The target is hemerythrin from Hydrogenophilaceae, with this sequence: MANDKSGFTPLEWRPQLAVGHEKIDKDHKRLIELINEVQSLFVTHASMGVLTLALDALHDYTRDHFAREESVMRKIDYPHFHKHAQAHETLVRRLNDLTEKILLAHSQQTSADSLPKENKEALLQLLRDWLIHHVIQEDLKMRDYLLGAAV

The starting design is a 72-residue minibinder: DEEEEEEKEERRRRRRRLIRRFRRLLARLARGGDDDDERARLAAELRKAVSELIPAFLARRRAYLREYRRRR

Folding the sequences together gives this model.
């Protein structure tokens, strides 16, 4: 039985996810690593402190990544900039709300063992859905415009 | 300005101190070798460190979202 306790397999980088911008593609690879790290913490019974630090790192990197994407979109005059930036804001807000709910609900208990399974699954599902939706449906739309700008 | 930059740097220093304290306590507890009473005291100190980390993390996230919305 090769079951993990989270029910999720690690995310994998695939060449089909490449947008064609060196820094953005590097960001996406790093985000996959950070999400997998958070997932692994639920398997290893990490403390709430370790989980908080991992989420802090993920949030910081996401903020920096979105700023880099929006800078690129402005530079190439990307026609769907507003919709894309709105998707960024929505994802940041949803991530903040869920992590706040999870961390505040357990601040008095402080044991990593007390985190409810449902909250772990909701957070991991949000992170995985966010990455897949963001990259596949929004970031890949930039590919043709990035190639045109380089011409 | 200089006052805003000094406040940002002080918050970063405080955050780094909290993280270092948390990591030191975690490493000490994980290493073992302490008797049961000392391990209980270390675990209590670790819970207190976590109770300080969580609000600092959440405050940073709320501040970021407010800043992001202003830039729109």
């Amino acid at each position: 039985m090769a079951n993990d306790k989270s029910g999720f397999t690690p995310l994998e980088w695939r060449p089909q996810l490449a947008v064609g911008h060196e820094k953005i593609d590097k960001d996406h690879k790093r985000l996959i690593e950070l999400i997998n790290e958070v997932q692994s913490l639920f398997v290893t019974h990490a403390s709430m402190g370790v989980l908080t630090l991992a989420l802090d790192a993920l949030h910081d990197y996401t903020r920096d990544h979105f700023a880099r994407e929006e800078s690129v979109m402005r530079k190439i005059d990307y026609p769907h900039f507003h919709k894309h930036a709105q998707a960024h804001e929505t994802l940041v807000r949803r991530l903040n709300d869920l992590t706040e709910k999870i961390l505040l609900a357990h601040s008095q208990q402080t044991s990593a063992d007390s985190l409810p399974k449902e909250n772990k699954e909701a957070l991991l599902q949000l992170l995985r859905d966010w990455l897949i939706h963001h990259v596949i449906q929004e970031d890949l739309k930039m590919r043709d415009y990035l190639l045109g700008a380089a011409v | 300005d200089e006052e805003e930059e000094e406040e940002k740097e002080e918050r970063r220093r405080r955050r780094r101190r909290l993280i270092r304290r948390f990591r030191r306590l975690l490493a000490r507890l994980a290493r073992g070798g302490d008797d049961d009473d000392e391990r209980a005291r270390l675990a209590a100190e670790l819970r207190k460190a976590v109770s300080e980390l969580i609000p600092a993390f959440l405050a940073r996230r709320r501040a970021y979202l407010r800043e992001y919305r202003r830039r729109r």

All structures and binding effects described here are computed predictions, and none has been measured.

The site is mostly helical. On the target, it runs from a largely nonpolar patch around Met48, Gly49, Leu53 and Leu103, past acidic Asp56 and Asp60, to a charged area around Arg63, Glu70 and Glu89. The binder covers it mainly with its second helix. Each step edits the baseline, the best design so far, and is compared with it.

What happens on changing the binder's arginine 61 to tyrosine? The arginine forms salt bridges with the target's Asp56 and Asp60, rests on His59, makes a backbone hydrogen bond to Asn96 and lies near the like-charged Arg63. The edit is computed to be unfavorable. No reliable pose emerges, though losing the salt bridges is a plausible cause.

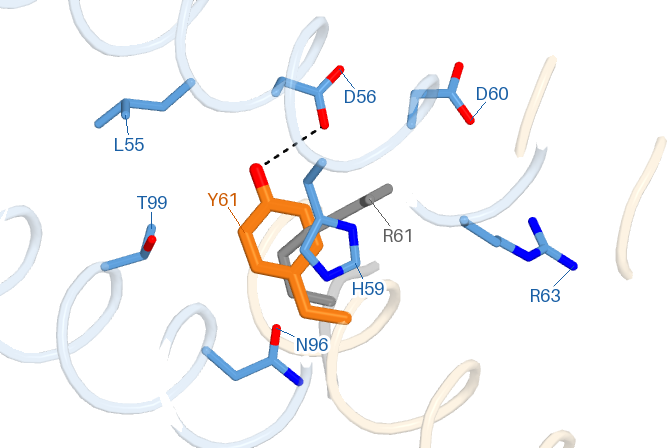
Arginine 61 to tyrosine near the target's Asp56, His59 and Asp60, with the old side chain gray, the new one orange and target residues blue. In every panel, a dashed line is a polar contact in that particular model; the text follows the consensus of the predictions, so the two can differ.

How does changing the binder's arginine 60 to lysine fare? This arginine also pairs with the target's Asp56 and Asp60 while sitting close to Arg63. The modelled interaction gets much stronger, and Lys60 enters the baseline. Lysine keeps both salt bridges, and neither it nor the binder's Arg61 now crowds the target's Arg63. Reduced repulsion probably outweighs the losses elsewhere, which include a salt bridge from the binder's Arg72.

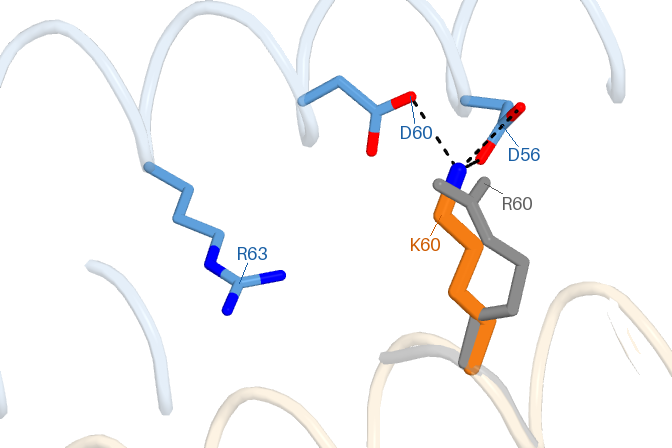
Arginine 60 to lysine, with the target's Asp56, Asp60 and Arg63.

What follows from changing the binder's valine 50 to alanine? The valine lies against the target's Met48 and Gly49. The design ranks far worse. Alanine only grazes Gly49, which suggests that a lone methyl group is too short to cover this patch.

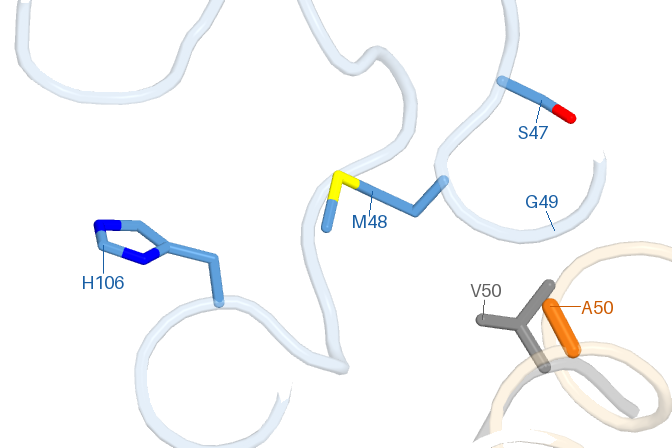
Valine 50 to alanine, with the target's Met48 and Gly49.

And the binder's leucine 53 to asparagine? In the baseline, this leucine meets the target's Thr52 and Leu53. The edit is predicted to diminish binding sharply. The complex cannot be placed with confidence, perhaps because a polar amide gives up contact with water and gains little against a leucine.

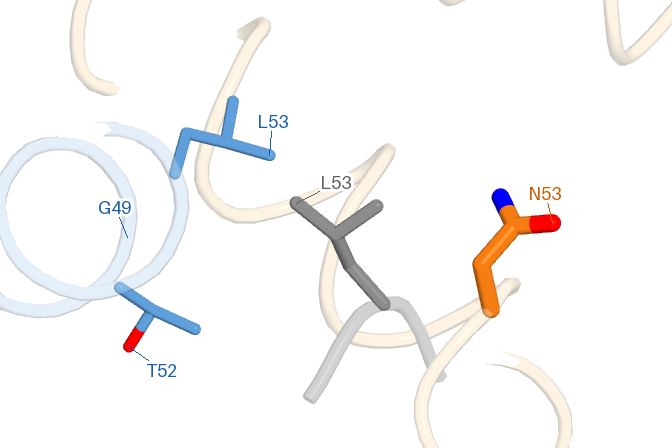
Leucine 53 to asparagine, with the target's Gly49, Thr52 and Leu53.

With Lys60 in place, what does changing the binder's arginine 61 to tyrosine do? The arginine now touches the target's His59 and hydrogen-bonds to Asn96. The variant ranks worse. Tyrosine hydrogen-bonds to Asp56, touches His59 and Thr99, and keeps the backbone bond to Asn96. However, the binder's Phe22, Val50 and Leu53 each lose a nonpolar contact, which may cancel those gains.

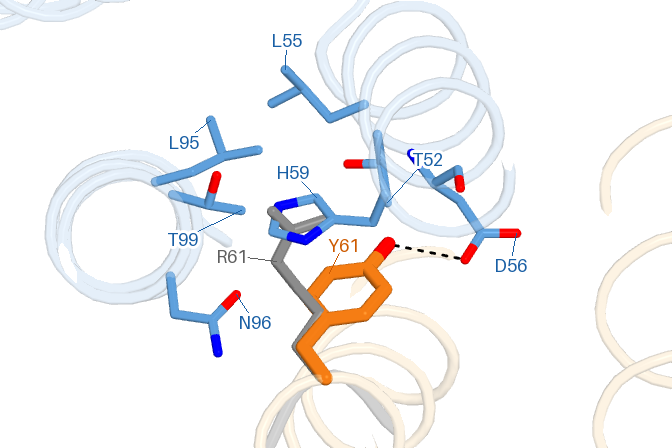
Arginine 61 to tyrosine, with the target's Asp56, His59, Asn96 and Thr99.

What about the binder's leucine 53 to lysine, at the same contact with the target's Thr52 and Leu53? The edit is computed to be strongly unfavorable, and it yields no trustworthy pose. Together with the asparagine result, this suggests that the position needs a hydrophobic side chain.

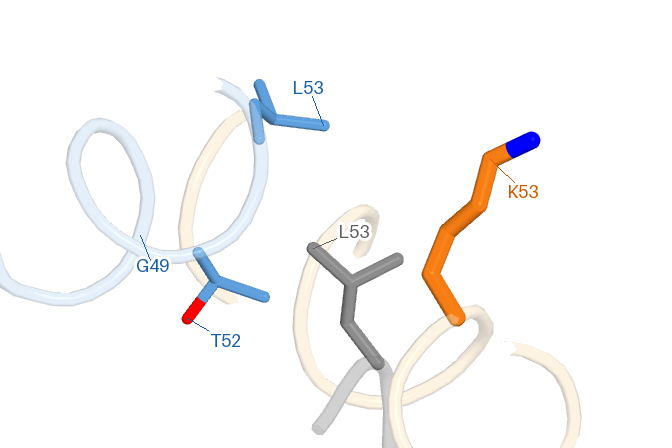
Leucine 53 to lysine, with the target's Gly49, Thr52 and Leu53.

Where does changing the binder's isoleucine 54 to arginine lead? The isoleucine sits against the target's Leu103. The modelled interaction gets much weaker. The pose is uncertain, but a long, charged side chain would be a poor partner for that hydrocarbon surface.

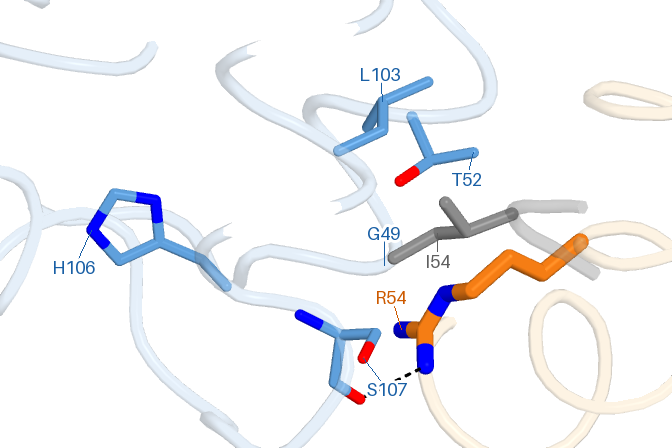
Isoleucine 54 to arginine, with the target's Thr52, Leu103 and Ser107.

Suppose the binder takes three edits together: isoleucine 19 to phenylalanine, isoleucine 54 to proline and phenylalanine 57 to leucine? The old residues touch, respectively, the target's Leu53, its Leu103, and a surface of Thr52, Leu55, Asp56, Thr99 and Leu103. The combination ranks far worse and has no dependable pose. Proline tends to disrupt helices, but this step cannot single out one edit.

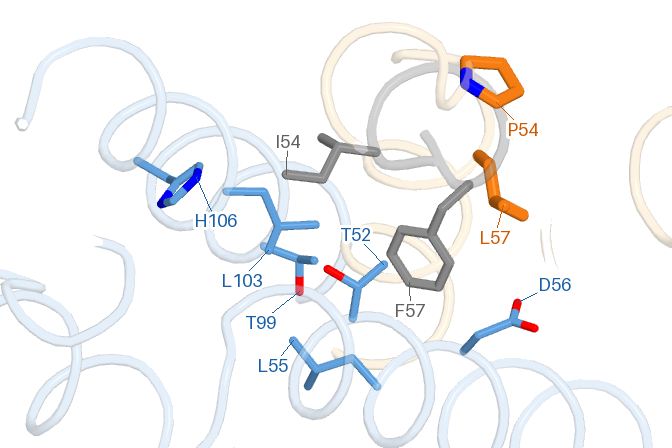
Isoleucine 54 to proline and phenylalanine 57 to leucine, laid onto the earlier design's pose near the target's Thr52, Leu55 and Leu103.

How does the binder respond to phenylalanine 22 to asparagine, leucine 58 to phenylalanine and arginine 61 to asparagine? Its Phe22 covers the target's Gly49, Val50 and Leu53, its Leu58 meets Glu100 and Leu104, and its Arg61 contacts His59 and Asn96. The set is predicted to diminish binding greatly. No pose is well supported. Lost nonpolar cover or added bulk could matter, but the effects cannot be separated.

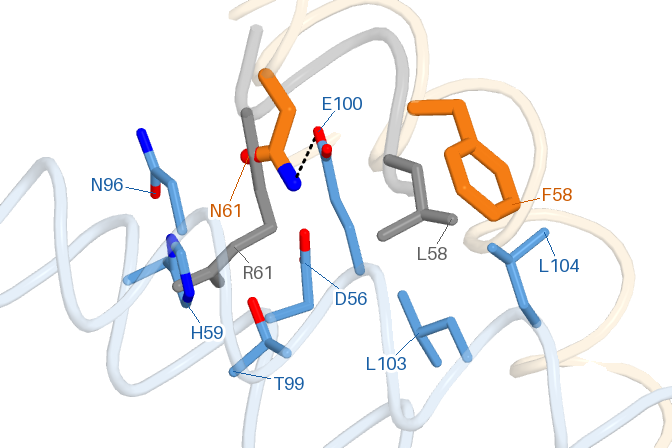
Leucine 58 to phenylalanine and arginine 61 to asparagine, with the target's His59, Asn96, Glu100 and Leu104.

What if the only edit is the binder's leucine 58 to glycine, opposite the target's Glu100 and Leu104? This is computed to be highly unfavorable, with no reliable placement of the binder. Glycine removes the packing side chain and makes a helix more flexible, and either could contribute.

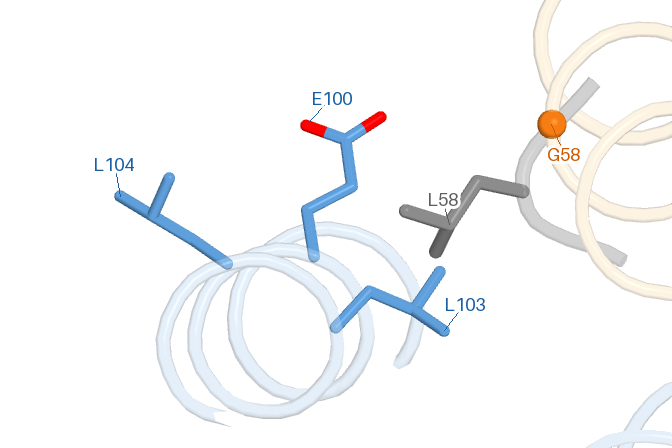
Leucine 58 to glycine, with the target's Glu100, Leu103 and Leu104.

What comes of changing the binder's lysine 60 to serine? The lysine bridges the target's Asp56 and Asp60. The modelled interaction gets far weaker. Serine holds no lasting contact, presumably being too short and lacking the charge. The binder's Arg15 picks up a salt bridge to Asp60, apparently without making up the loss.

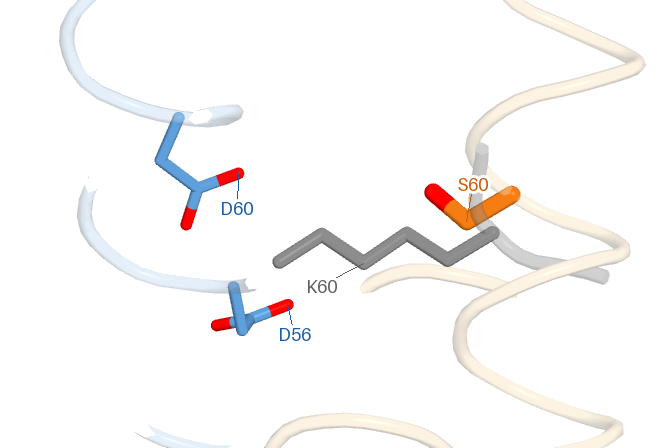
Lysine 60 to serine, with the target's Asp56 and Asp60.

And the binder's arginine 61 to tryptophan, where the arginine contacts the target's His59 and Asn96? The edit is predicted to boost binding, so Trp61 joins Lys60 in the baseline. Tryptophan spreads over the target's Leu55, Asp56, His59, Thr99 and Leu103, hydrogen-bonds to Asp56 and retains the backbone bond to Asn96. It takes over the two leucines from the binder's Phe57. The broad indole ring likely suits this mixed surface by offering both nonpolar area and a hydrogen-bond donor.

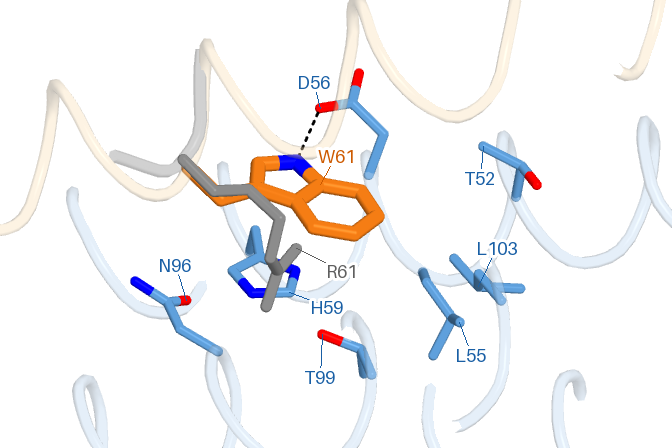
Arginine 61 to tryptophan, with the target's Leu55, Asp56, His59, Thr99 and Leu103.

What do phenylalanine 22 to tyrosine, isoleucine 54 to valine and phenylalanine 57 to glutamate do together in the binder? Its Phe22 lies on the target's Ser47, Gly49, Val50 and Leu53, its Ile54 on Thr52, Leu103 and Ser107, and its Phe57 on Thr52, Leu53 and Asp56. The variant ranks far worse, and its pose is unresolved. Glutamate could be repelled by the target's Asp56, although the other edits may share the cost.

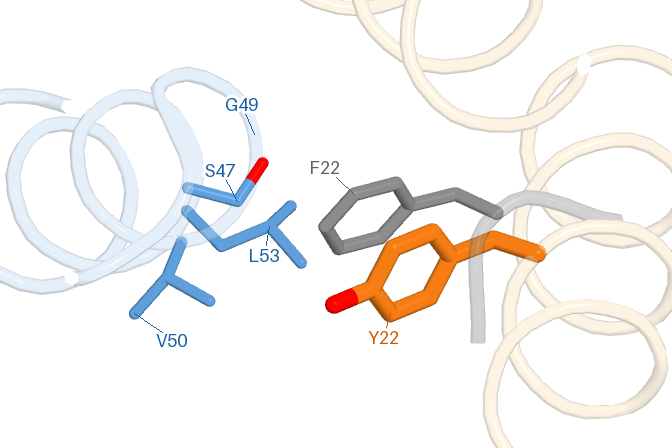
Phenylalanine 22 to tyrosine, laid onto the earlier design's pose beside the target's Ser47, Gly49, Val50 and Leu53.

What about the binder's isoleucine 19 to threonine, aspartate 37 to arginine and tyrosine 64 to glutamine? The isoleucine touches the target's Leu53, the aspartate has no persistent partner, and the tyrosine leans on Arg63 and Val92. The combination is computed to be favorable, and all three edits pass into the baseline. Thr19 still touches the target's Leu53, Arg37 makes no stable contact, and Gln64 hydrogen-bonds to the target's Arg63 while leaving Val92. The binder's Leu58 and Leu65 gain contacts as its Tyr68 and Arg72 lose some. The new hydrogen bond may help, but no edit can be credited individually.

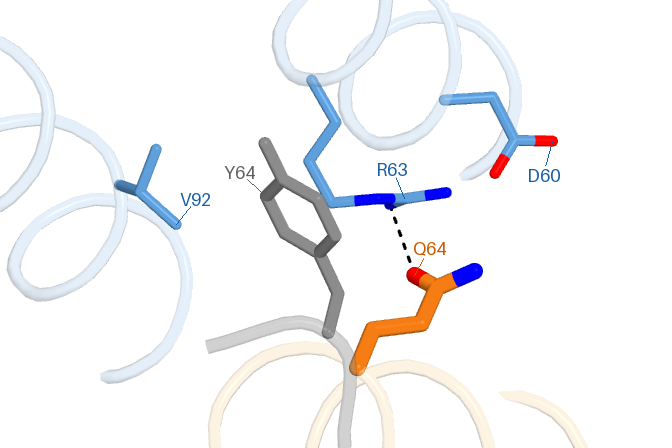
Tyrosine 64 to glutamine, with the target's Asp60, Arg63 and Val92.

How does the binder's tryptophan 61 to tyrosine compare? The tryptophan covers the target's Leu55, Asp56, His59 and Leu103, with hydrogen bonds to Asp56 and Asn96. The modelled interaction gets much weaker. Tyrosine still bonds to both partners and touches His59 and Thr99, but it misses the two leucines. Tryptophan's advantage therefore seems to come from its nonpolar reach.

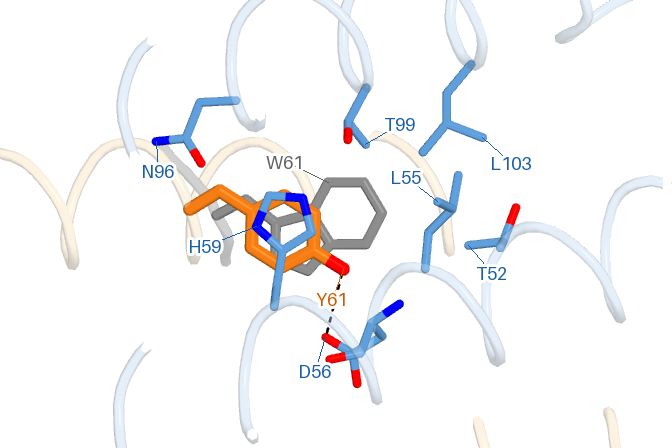
Tryptophan 61 to tyrosine, with the target's Leu55, Asp56, His59 and Leu103.

What happens with the binder's leucine 58 to serine? The leucine now nestles against the target's Glu100, Leu103 and Leu104. The edit is predicted to diminish binding substantially. Serine keeps no steady contact, the pose shifts, and the binder's Phe22, Ile54 and Leu65 each lose a partner. Since glycine also fares poorly here, the leucine's hydrophobic bulk probably helps seat the helix.

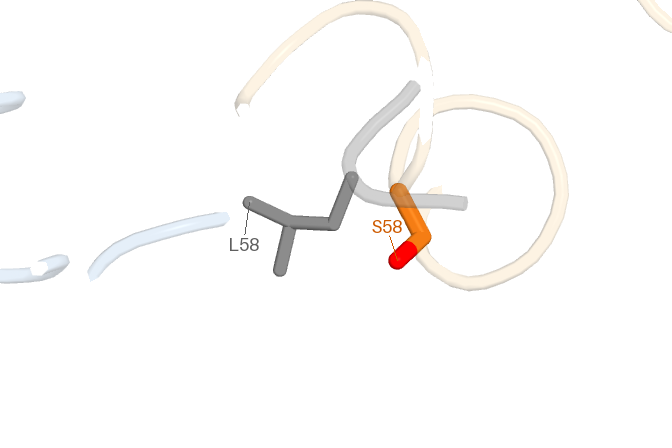
Leucine 58 to serine, with the old binder laid onto the new pose and no target residue close enough to be drawn.

And the binder's arginine 72 to lysine? This residue, in the loop at the chain's end, currently forms a salt bridge with the target's Glu70. The design ranks about the same, and the baseline keeps arginine. Lysine loses the bridge and just brushes the target's Gln86. A salt bridge that comes and goes between designs, as Arg72's does, likely contributes little.

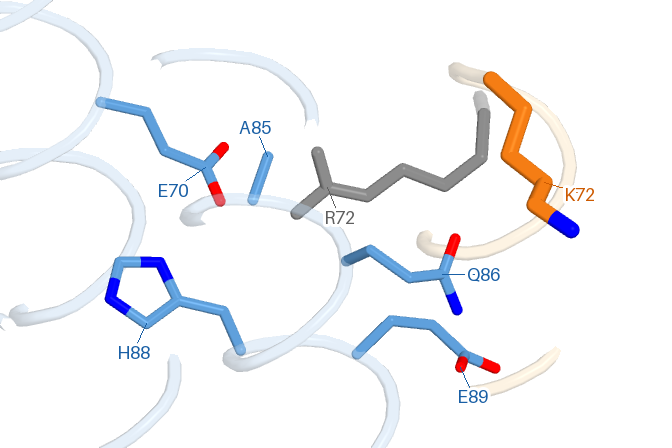
Arginine 72 to lysine, with the target's Glu70, Gln86 and Glu89.

On this baseline, what does the binder's lysine 60 to serine do? The lysine lies along the target's Asp56 and forms salt bridges with it and Asp60. The edit is computed to be unfavorable. Serine again finds no lasting partner, while the binder's Arg15 pairs with Asp56. The penalty is milder than before, but both results point to a need for positive charge here.

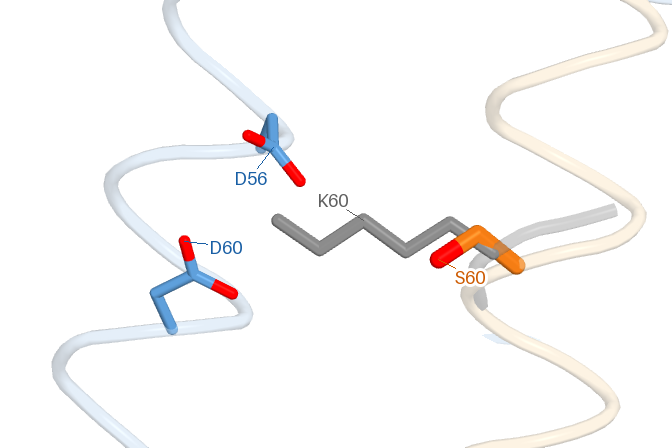
Lysine 60 to serine, beside the target's Asp56 and Asp60.

The best design overall carries isoleucine 19 to threonine, aspartate 37 to arginine, arginine 60 to lysine, arginine 61 to tryptophan and tyrosine 64 to glutamine. It ranks far better than the start, and its interface is predicted with confidence.

Its sequence is: DEEEEEEKEERRRRRRRLTRRFRRLLARLARGGDDDRERARLAAELRKAVSELIPAFLAKWRAQLREYRRRR

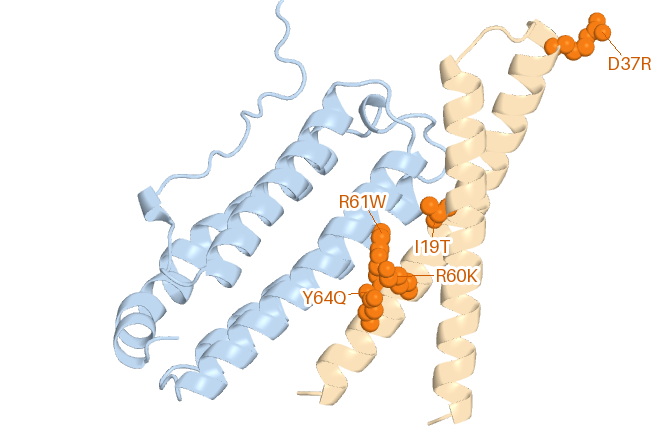
The whole final complex, with the target pale blue, the binder pale orange and the side chains that differ from the start as orange spheres.

For this target, the predictions favor a hydrophobic face with a well-placed positive charge beside it. The binder's Val50, Leu53, Ile54 and Leu58 supply nonpolar side chains for the target's Met48, Gly49, Leu53, Leu103 and Leu104. The binder's Phe22 and Phe57 extend that face, although neither is tested alone. Lysine is preferred at binder position 60, where it pairs with the target's Asp56 and Asp60 without crowding Arg63. Tryptophan is preferred at 61, where it reaches the target's Leu55 and Leu103 and hydrogen-bonds to Asp56. The binder's Thr19, Arg37 and Gln64 are supported only as a group, and position 72 accepts either arginine or lysine.

The same predictions argue against shrinking the binder's side chains at 50 and 58, placing a polar or charged group at 53 or arginine at 54, removing the charge at 60, and using tyrosine at 61.